Mutational analysis of a minibinder against an excinuclease ABC C subunit domain protein

The target was the excinuclease ABC C subunit domain protein from Cyclobacterium.

Target sequence: MDREGSLVRLSRDQSESGSPRGGAKASTDSVGFFVMDQYYVYILYSELIDKFYVGQTGDIDKRLLFHNDSQRNNIWTKRGIPWVLKKAIPFNSRAEALKAEKFIKSQKSRKVILDIIQNGYNK

Starting binder sequence: SEKEAKKLAKKIARERSALIKKDEKKKGKKFTAKAFAKASLKALDKVFKKYGVKMIGGSPKDQKQVVLAARALRKALKRDFPELLASLQ

The two are predicted to dock like this:
Amino acid sequence: MDREGSLVRLSRDQSESGSPRGGAKASTDSVGFFVMDQYYVYILYSELIDKFYVGQTGDIDKRLLFHNDSQRNNIWTKRGIPWVLKKAIPFNSRAEALKAEKFIKSQKSRKVILDIIQNGYNK
Amino acid sequence: SEKEAKKLAKKIARERSALIKKDEKKKGKKFTAKAFAKASLKALDKVFKKYGVKMIGGSPKDQKQVVLAARALRKALKRDFPELLASLQ
């Protein structure tokens, strides 16, 4: 298991998956909330078990539903329900998203995850 | 509000305790870490459903309530069952 628990409380509001909050406008443009062929690295946090989860998807809403579904979720994140989205990092290609996911996971660092949540992902 | 979230957390904790007591009576078994985790999840689902708090796709108010309730449950778990909390992490 390469995801380390981190104590970062989610305090932002969400109306739809990918809506910007947290005092800064999201990096997506005003048209681009639902840009076609968009890929994401996403970071979830569990207040219950104080752990982060890093994943890659083309559909954040679907993955958030899965991680929080006590009947369908059959992986370790089940024990951390409820999960809250802390960051979604858009990429134009799946290859770039997978590379970023692998890099973030390889750091095995709560500080790296917190920095990405606060300051975004450079690359 | 934070006041509402604390009320929800208290209701969830009470429901969890009731589920654990019912399970212990019915099965005649001592409390286990697995049973506690199941009861916590079931209580959370039951109370959020009863009070119309959506864990998924909910309003900003719902999301804040979910986060605060989860935090309160973690504090209670750390206080009452620190070994169980360690096994969950």

All structures and effects reported here were computed, and remain predictions that no experiment has checked.

1. The first round tested M55K in a binder loop. The starting design had no reliable placement on the target, so Met55 had no known partners. The mutation was predicted to impair binding and was dropped. The lysine variant could not be placed either, leaving no contacts to explain the result.

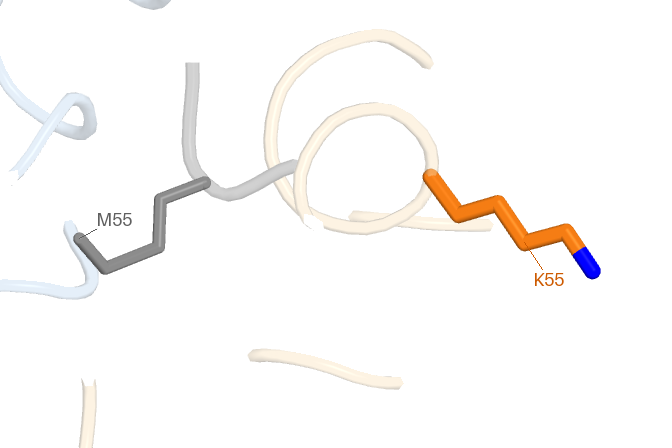
The M55K site, with the old binder overlaid on the new pose and the old side chain gray, the new one orange and no target residue (blue in the close-ups) near enough to draw. These views use one predicted model apiece and draw its polar contacts as dashes; some don't hold up in repeat predictions, and the text doesn't count them.

2. A70Y+Q89K changed the binder's third helix and its last residue, neither of which had assignable contacts. Binding was predicted to be impaired, and the starting design was retained. The complex was still uncertain, so the effects of added bulk and added charge could not be interpreted.

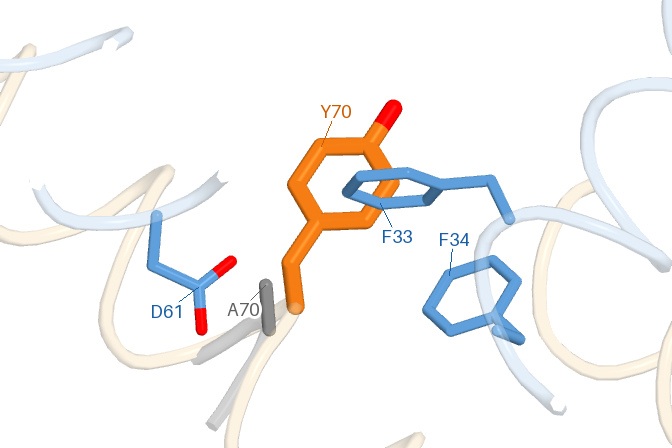
A70Y with target Phe33, Phe34 and Asp61, the old binder superimposed on the new pose.

3. D23E+S40V altered the binder's first and second helices, again at residues without established partners. The pair was predicted to improve binding and became the best design so far. A defined complex emerged, with Val40 resting against Leu48 in a target loop and Glu23 making no consistent contact. Replacing a small polar side chain with a nonpolar one plausibly suited this leucine, although neither mutation was tested alone.

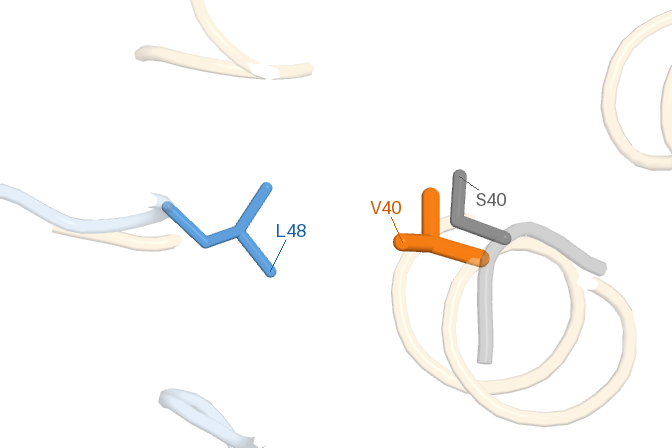
S40V beside target Leu48.

4. Next came I56F+Q89K. Binder Ile56, in a loop, lay against Leu65 and Asn68 of a target helix, while Gln89 touched target Ile49 and hydrogen-bonded to its backbone. The combination was predicted to impair binding severely and was discarded. The binder lost its defined position. An aromatic ring may have fitted poorly against the helix, or lysine may have failed to replace the glutamine's contacts.

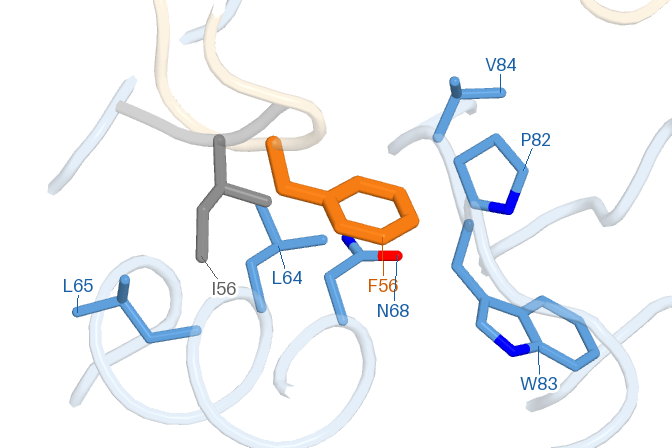
I56F modelled onto the earlier pose, near target Leu64, Leu65, Asn68, Pro82, Trp83 and Val84.

5. I56M changed the same binder isoleucine alone, at its contact with target Leu65 and Asn68. This mutation was predicted to impair binding greatly, and isoleucine was kept. No dependable complex remained. Since methionine and phenylalanine are both hydrophobic, the site probably required more than nonpolar character, perhaps the compact, branched shape of isoleucine.

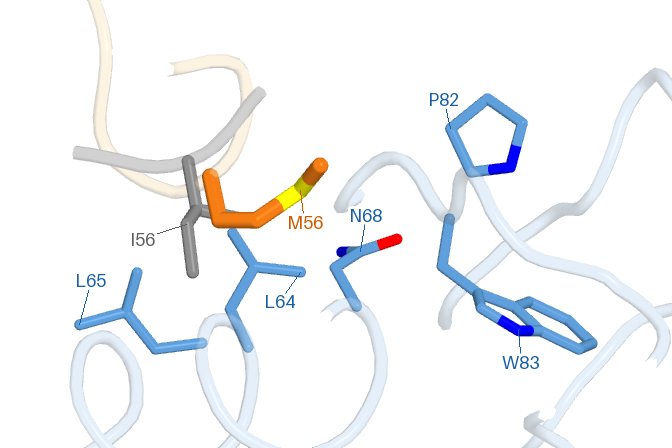
I56M among target Leu64, Leu65, Asn68, Pro82 and Trp83.

6. In D45E+Q63A, binder Asp45 of the second helix had grazed target Ser70, and Gln63 of the third had grazed target Val84. A large impairment of binding was predicted, so the pair was set aside. The variant's placement was unresolved, and such faint original contacts did not explain so great a loss.

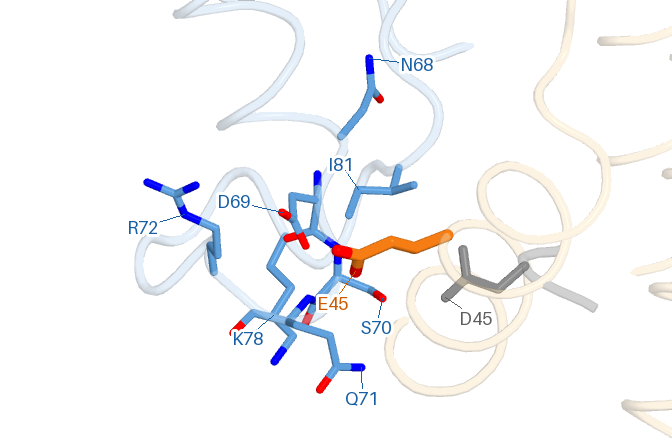
D45E superimposed on the earlier pose, with target Asn68, Asp69, Ser70, Gln71, Arg72, Lys78 and Ile81.

7. L41F+Q89H replaced binder Leu41, which sat in the second helix against target Ser70, Lys78 and Ile81, together with Gln89, the partner of target Ile49. These mutations were predicted to impair binding and were not retained. The binder could no longer be positioned with confidence. Rigid rings may have matched these sites less well than leucine and glutamine, but their effects were not separable.

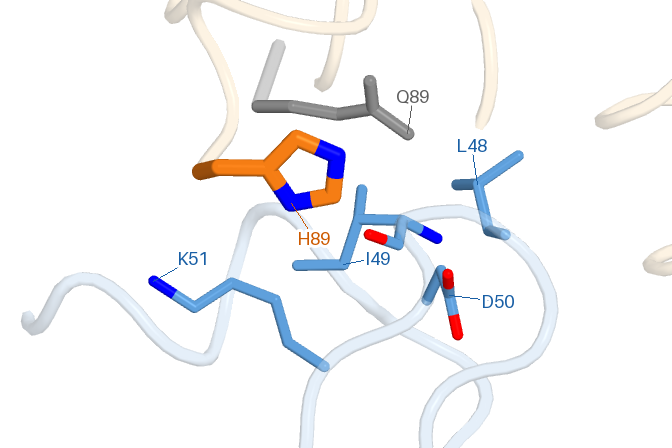
Q89H near target Leu48, Ile49, Asp50 and Lys51.

8. V67I+L85Y enlarged two binder residues: Val67 in the third helix, which contacted Val84 on a target strand, and Leu85 in the fourth, which only brushed target Leu48. The pair was predicted to improve binding markedly and was carried forward. Ile67 reached target Glu47 as well as Val84, while Tyr85 lay against Ile49 and hydrogen-bonded to the backbone of Leu48 and Ile49. The binder also shifted: its Ile56 gained target Pro82 and lost Leu65, its Ala70 moved from Pro82 to Leu48, and its Met55 left Ile81. Tyrosine probably suited the loop by offering a ring for nonpolar side chains and a hydroxyl for exposed backbone, though isoleucine and the shift may have shared the credit.

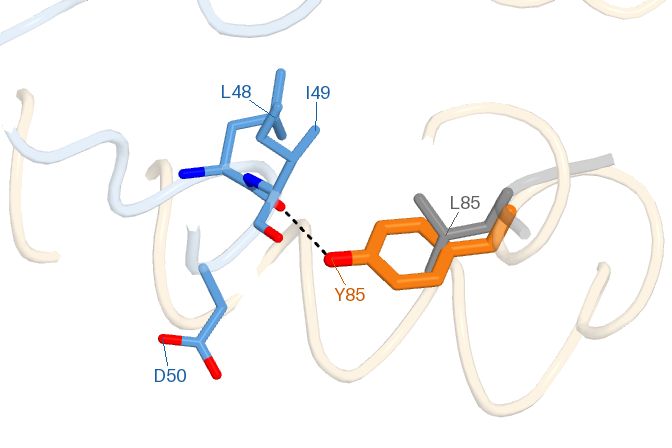
L85Y with target Leu48, Ile49 and Asp50, the old binder overlaid on the new pose.

9. Q65I changed a residue of the binder's third helix that had no lasting target contact. Predicted to improve binding, it gave the new best design so far. Ile65 also stayed clear of the target, but binder Leu44 and Met55 gained contact with target Ile81, and Asp45 formed a hydrogen bond to target Ser70. Meanwhile, binder Leu41 left Ser70, Ile56 left Pro82, and Tyr85 lost its bond to the Ile49 backbone. The benefit was presumably indirect, perhaps arising from how the binder's helices settled together.

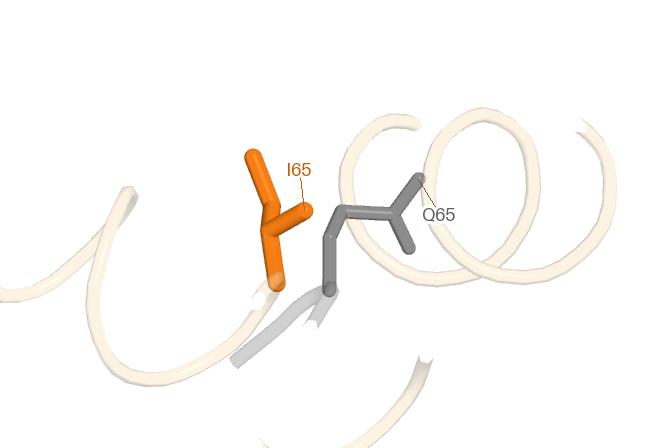
The Q65I site, with no target residue close enough to be shown.

10. The following round tested L44I+R74Y. Binder Leu44 contacted target Ile81. Arg74, in the third helix, formed salt bridges with target Glu47 and Asp50, hydrogen-bonded to the Glu47 backbone and lay against Leu48 and Asp50. Binding was predicted to be strongly impaired, and both mutations were dropped. No reliable interface survived. Neutral tyrosine cannot pair with two acids as arginine does, which was the likelier cause, although the altered branching at position 44 may have contributed.

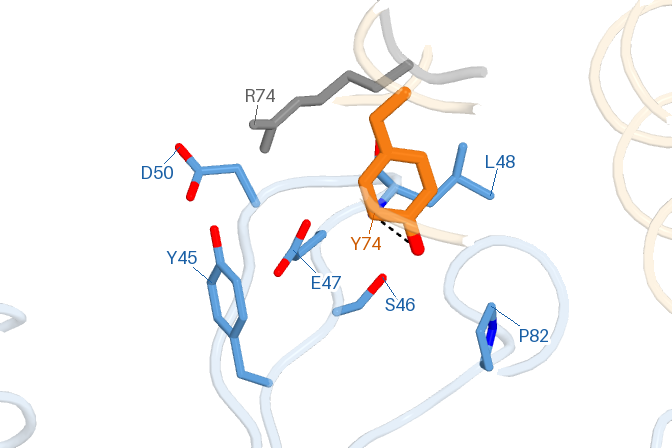
R74Y with target Tyr45, Ser46, Glu47, Leu48, Asp50 and Pro82.

11. T32D+M55L involved two binder loop residues. Thr32 had no regular partner, whereas Met55 touched target Asn68, Ile81 and Pro82. The pair was predicted to impair binding substantially and was abandoned. Its position on the target was uncertain. Leucine may have lacked the reach and flexibility to span methionine's partners, but an effect of the new aspartate could not be excluded.

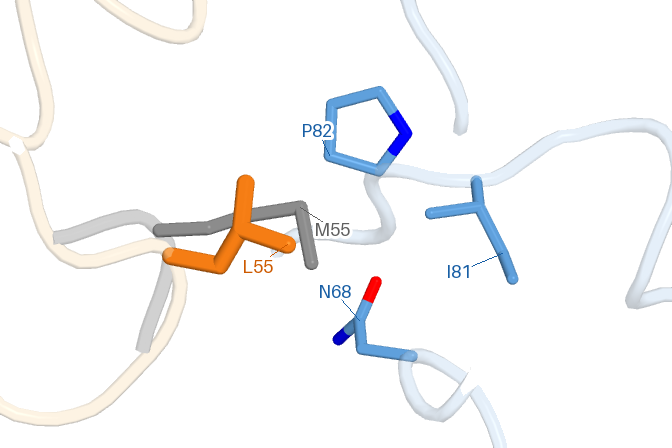
M55L placed on the earlier pose, beside target Asn68, Ile81 and Pro82.

12. L41W+L73F introduced aromatic residues at binder Leu41, then against target Lys78 and Ile81, and at Leu73 in the third helix, against target Leu48. The prediction was for greatly impaired binding, and both leucines stayed. The complex became poorly defined. Crowding at either site was plausible, and would agree with the earlier result for the pair containing L41F.

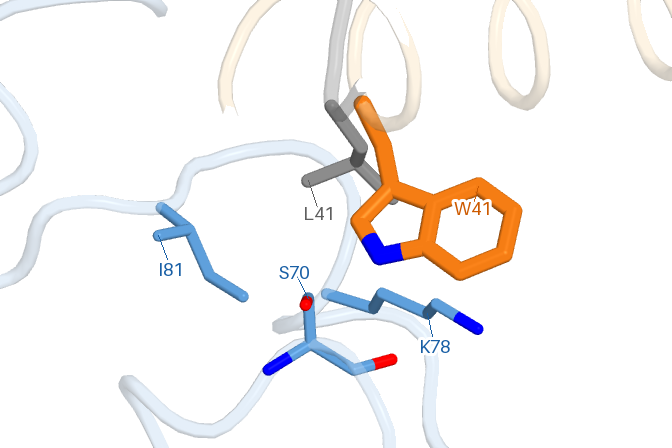
L41W next to target Ser70, Lys78 and Ile81.

13. L41D+L77M revisited binder Leu41, with its contacts to target Lys78 and Ile81, and changed Leu77, which skimmed target Leu48. This pair was predicted to impair binding sharply and was rejected. Met77 made fuller contact with Leu48, but Asp41 had no stable partner despite the nearby lysine, and binder Leu88 lost its contact with target Ile49 and its backbone hydrogen bond to Arg79. Position 41 apparently needed a moderately sized nonpolar side chain more than a complementary charge, though it was never mutated alone.

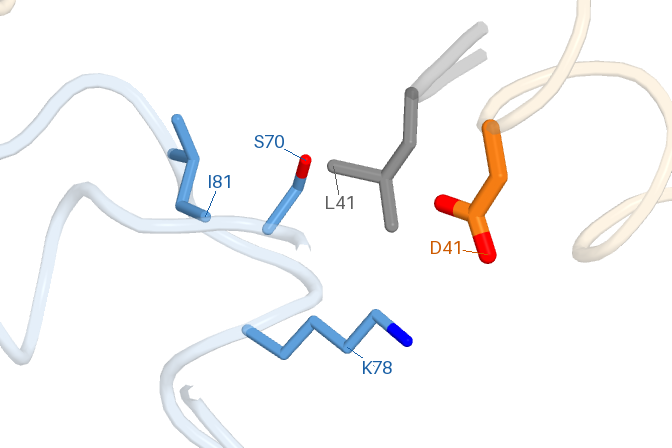
L41D next to target Ser70, Lys78 and Ile81.

14. V40S+Y85L restored two starting residues. Binder Val40 by now touched target Leu48 only lightly, and Tyr85 hydrogen-bonded to that leucine's backbone. Reverting them was predicted to impair binding heavily, so valine and tyrosine remained. Ser40 and Leu85 each just grazed Leu48, and a new contact between binder Gln89 and target Ile49 did not compensate. Because the contact at position 40 hardly changed, loss of the tyrosine's hydrogen bond was the more evident explanation.

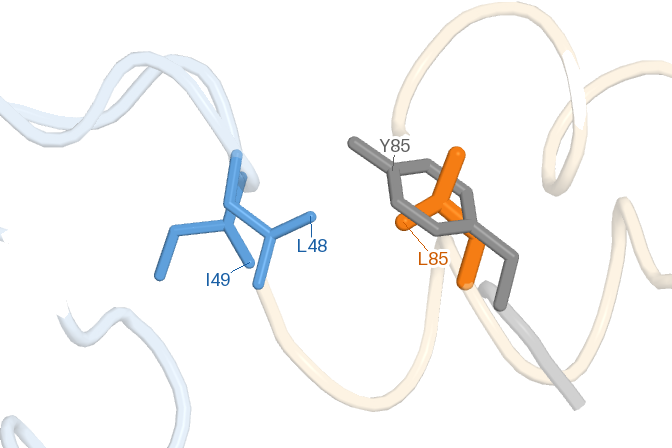
Y85L beside target Leu48 and Ile49.

15. A37L+Q63K changed binder Ala37 in the second helix and Gln63 in the third, neither of which then had a persistent target contact. Together they were predicted to improve binding, giving a new best design so far. Leu37 reached Arg79 in a target helix, while Lys63 found no steady partner. Binder Leu41 regained target Ser70, and Gln89 lost its hydrogen bond to the Ile49 backbone. Leucine may have helped by covering the nonpolar stem of the arginine, although its contribution was not isolated.

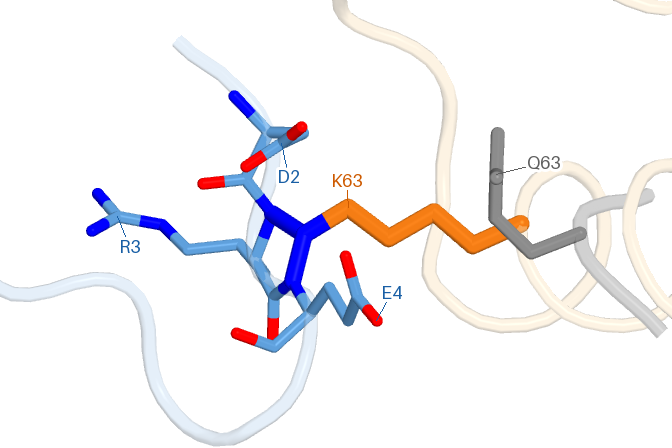
Q63K with target Asp2, Arg3 and Glu4.

16. L73M+L77R altered two leucines of the binder's third helix: Leu73 rested on target Leu48, and Leu77 lay at the margin of the same residue. The mutations were predicted to impair binding severely and were not adopted. The binder had no settled placement. A charge beside this nonpolar residue may have been unfavorable, or, as with phenylalanine, position 73 may have lost the fit that leucine provided.

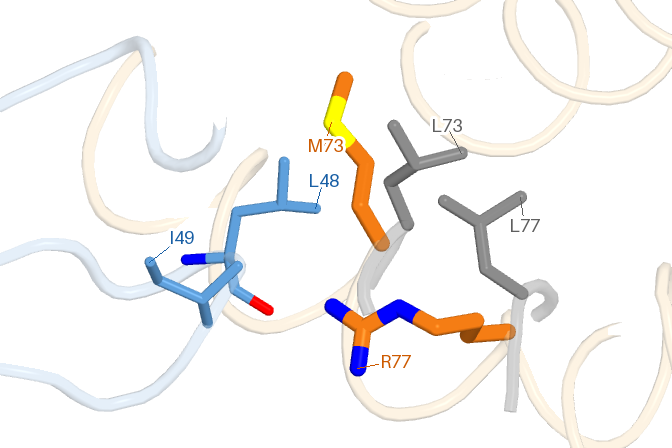
L73M+L77R overlaid on the earlier pose, near target Leu48 and Ile49.

17. In R71K+L88D, binder Arg71 of the third helix had lain against target Glu47 and formed a salt bridge with it, while Leu88 of the fourth had contacted target Ile49 and Arg79. Binding was predicted to be greatly impaired, and the pair was discarded. No trustworthy complex was obtained. Aspartate probably could not replace leucine's nonpolar surface, even near an arginine, and lysine may have engaged the glutamate less well despite preserving the charge.

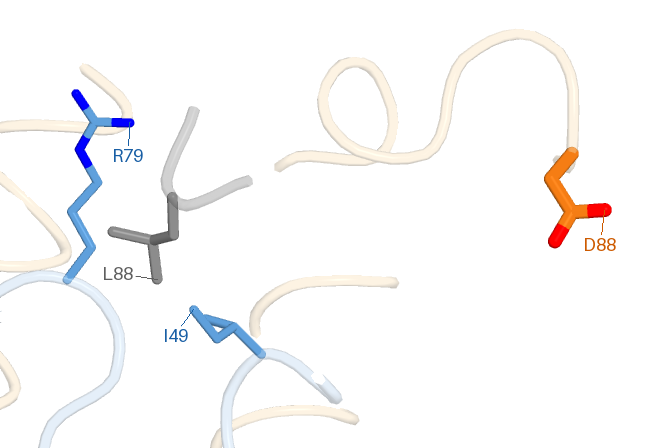
L88D superimposed on the earlier pose, with target Ile49 and Arg79.

The best design overall came from round 15 and carried D23E+A37L+S40V+Q63K+Q65I+V67I+L85Y. It had a confidently modelled interface and was predicted to bind far better than the starting design.

Final binder sequence: SEKEAKKLAKKIARERSALIKKEEKKKGKKFTAKAFLKAVLKALDKVFKKYGVKMIGGSPKDKKIVILAARALRKALKRDFPELYASLQ

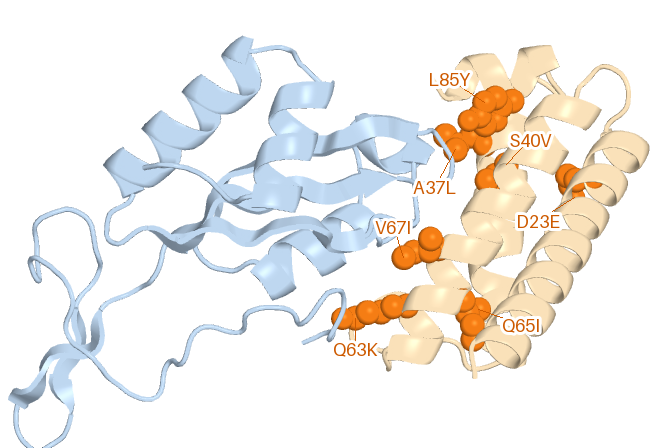
The final complex, with the target pale blue, the binder pale orange and the side chains that differ from the start as orange spheres.

Around target residues Glu47 to Asp50, the predictions favored a combination of positive charge, nonpolar contact and backbone hydrogen bonding. Binder Arg71 paired with Glu47, Arg74 paired with both Glu47 and Asp50, Leu73 covered Leu48, and Tyr85 bonded to the Leu48 backbone. Leu88 spanned target Ile49 and Arg79.

Across the rest of the site, they favored mainly aliphatic side chains of closely matched shape. Binder Leu37 met target Arg79, Leu41 met Ser70, Lys78 and Ile81, and Leu44 and Met55 also contacted Ile81. Binder Met55, Val66 and Ala70 gathered around target Pro82, Ile67 met Val84, and Ile56 lay against the helix bearing Leu64, Leu65 and Asn68. Binder Asp45 added a hydrogen bond to target Ser70.

The predictions argued against aromatic replacements at binder positions 41, 56 and 73, acids in place of Leu41 or Leu88, and removal of Arg71, Arg74 or Tyr85. Most of this evidence came from paired mutations and is correspondingly tentative. Two single mutations on a defined interface gave clearer guidance: the predictions favored isoleucine over even the chemically similar methionine at position 56, and over glutamine at position 65, away from the target.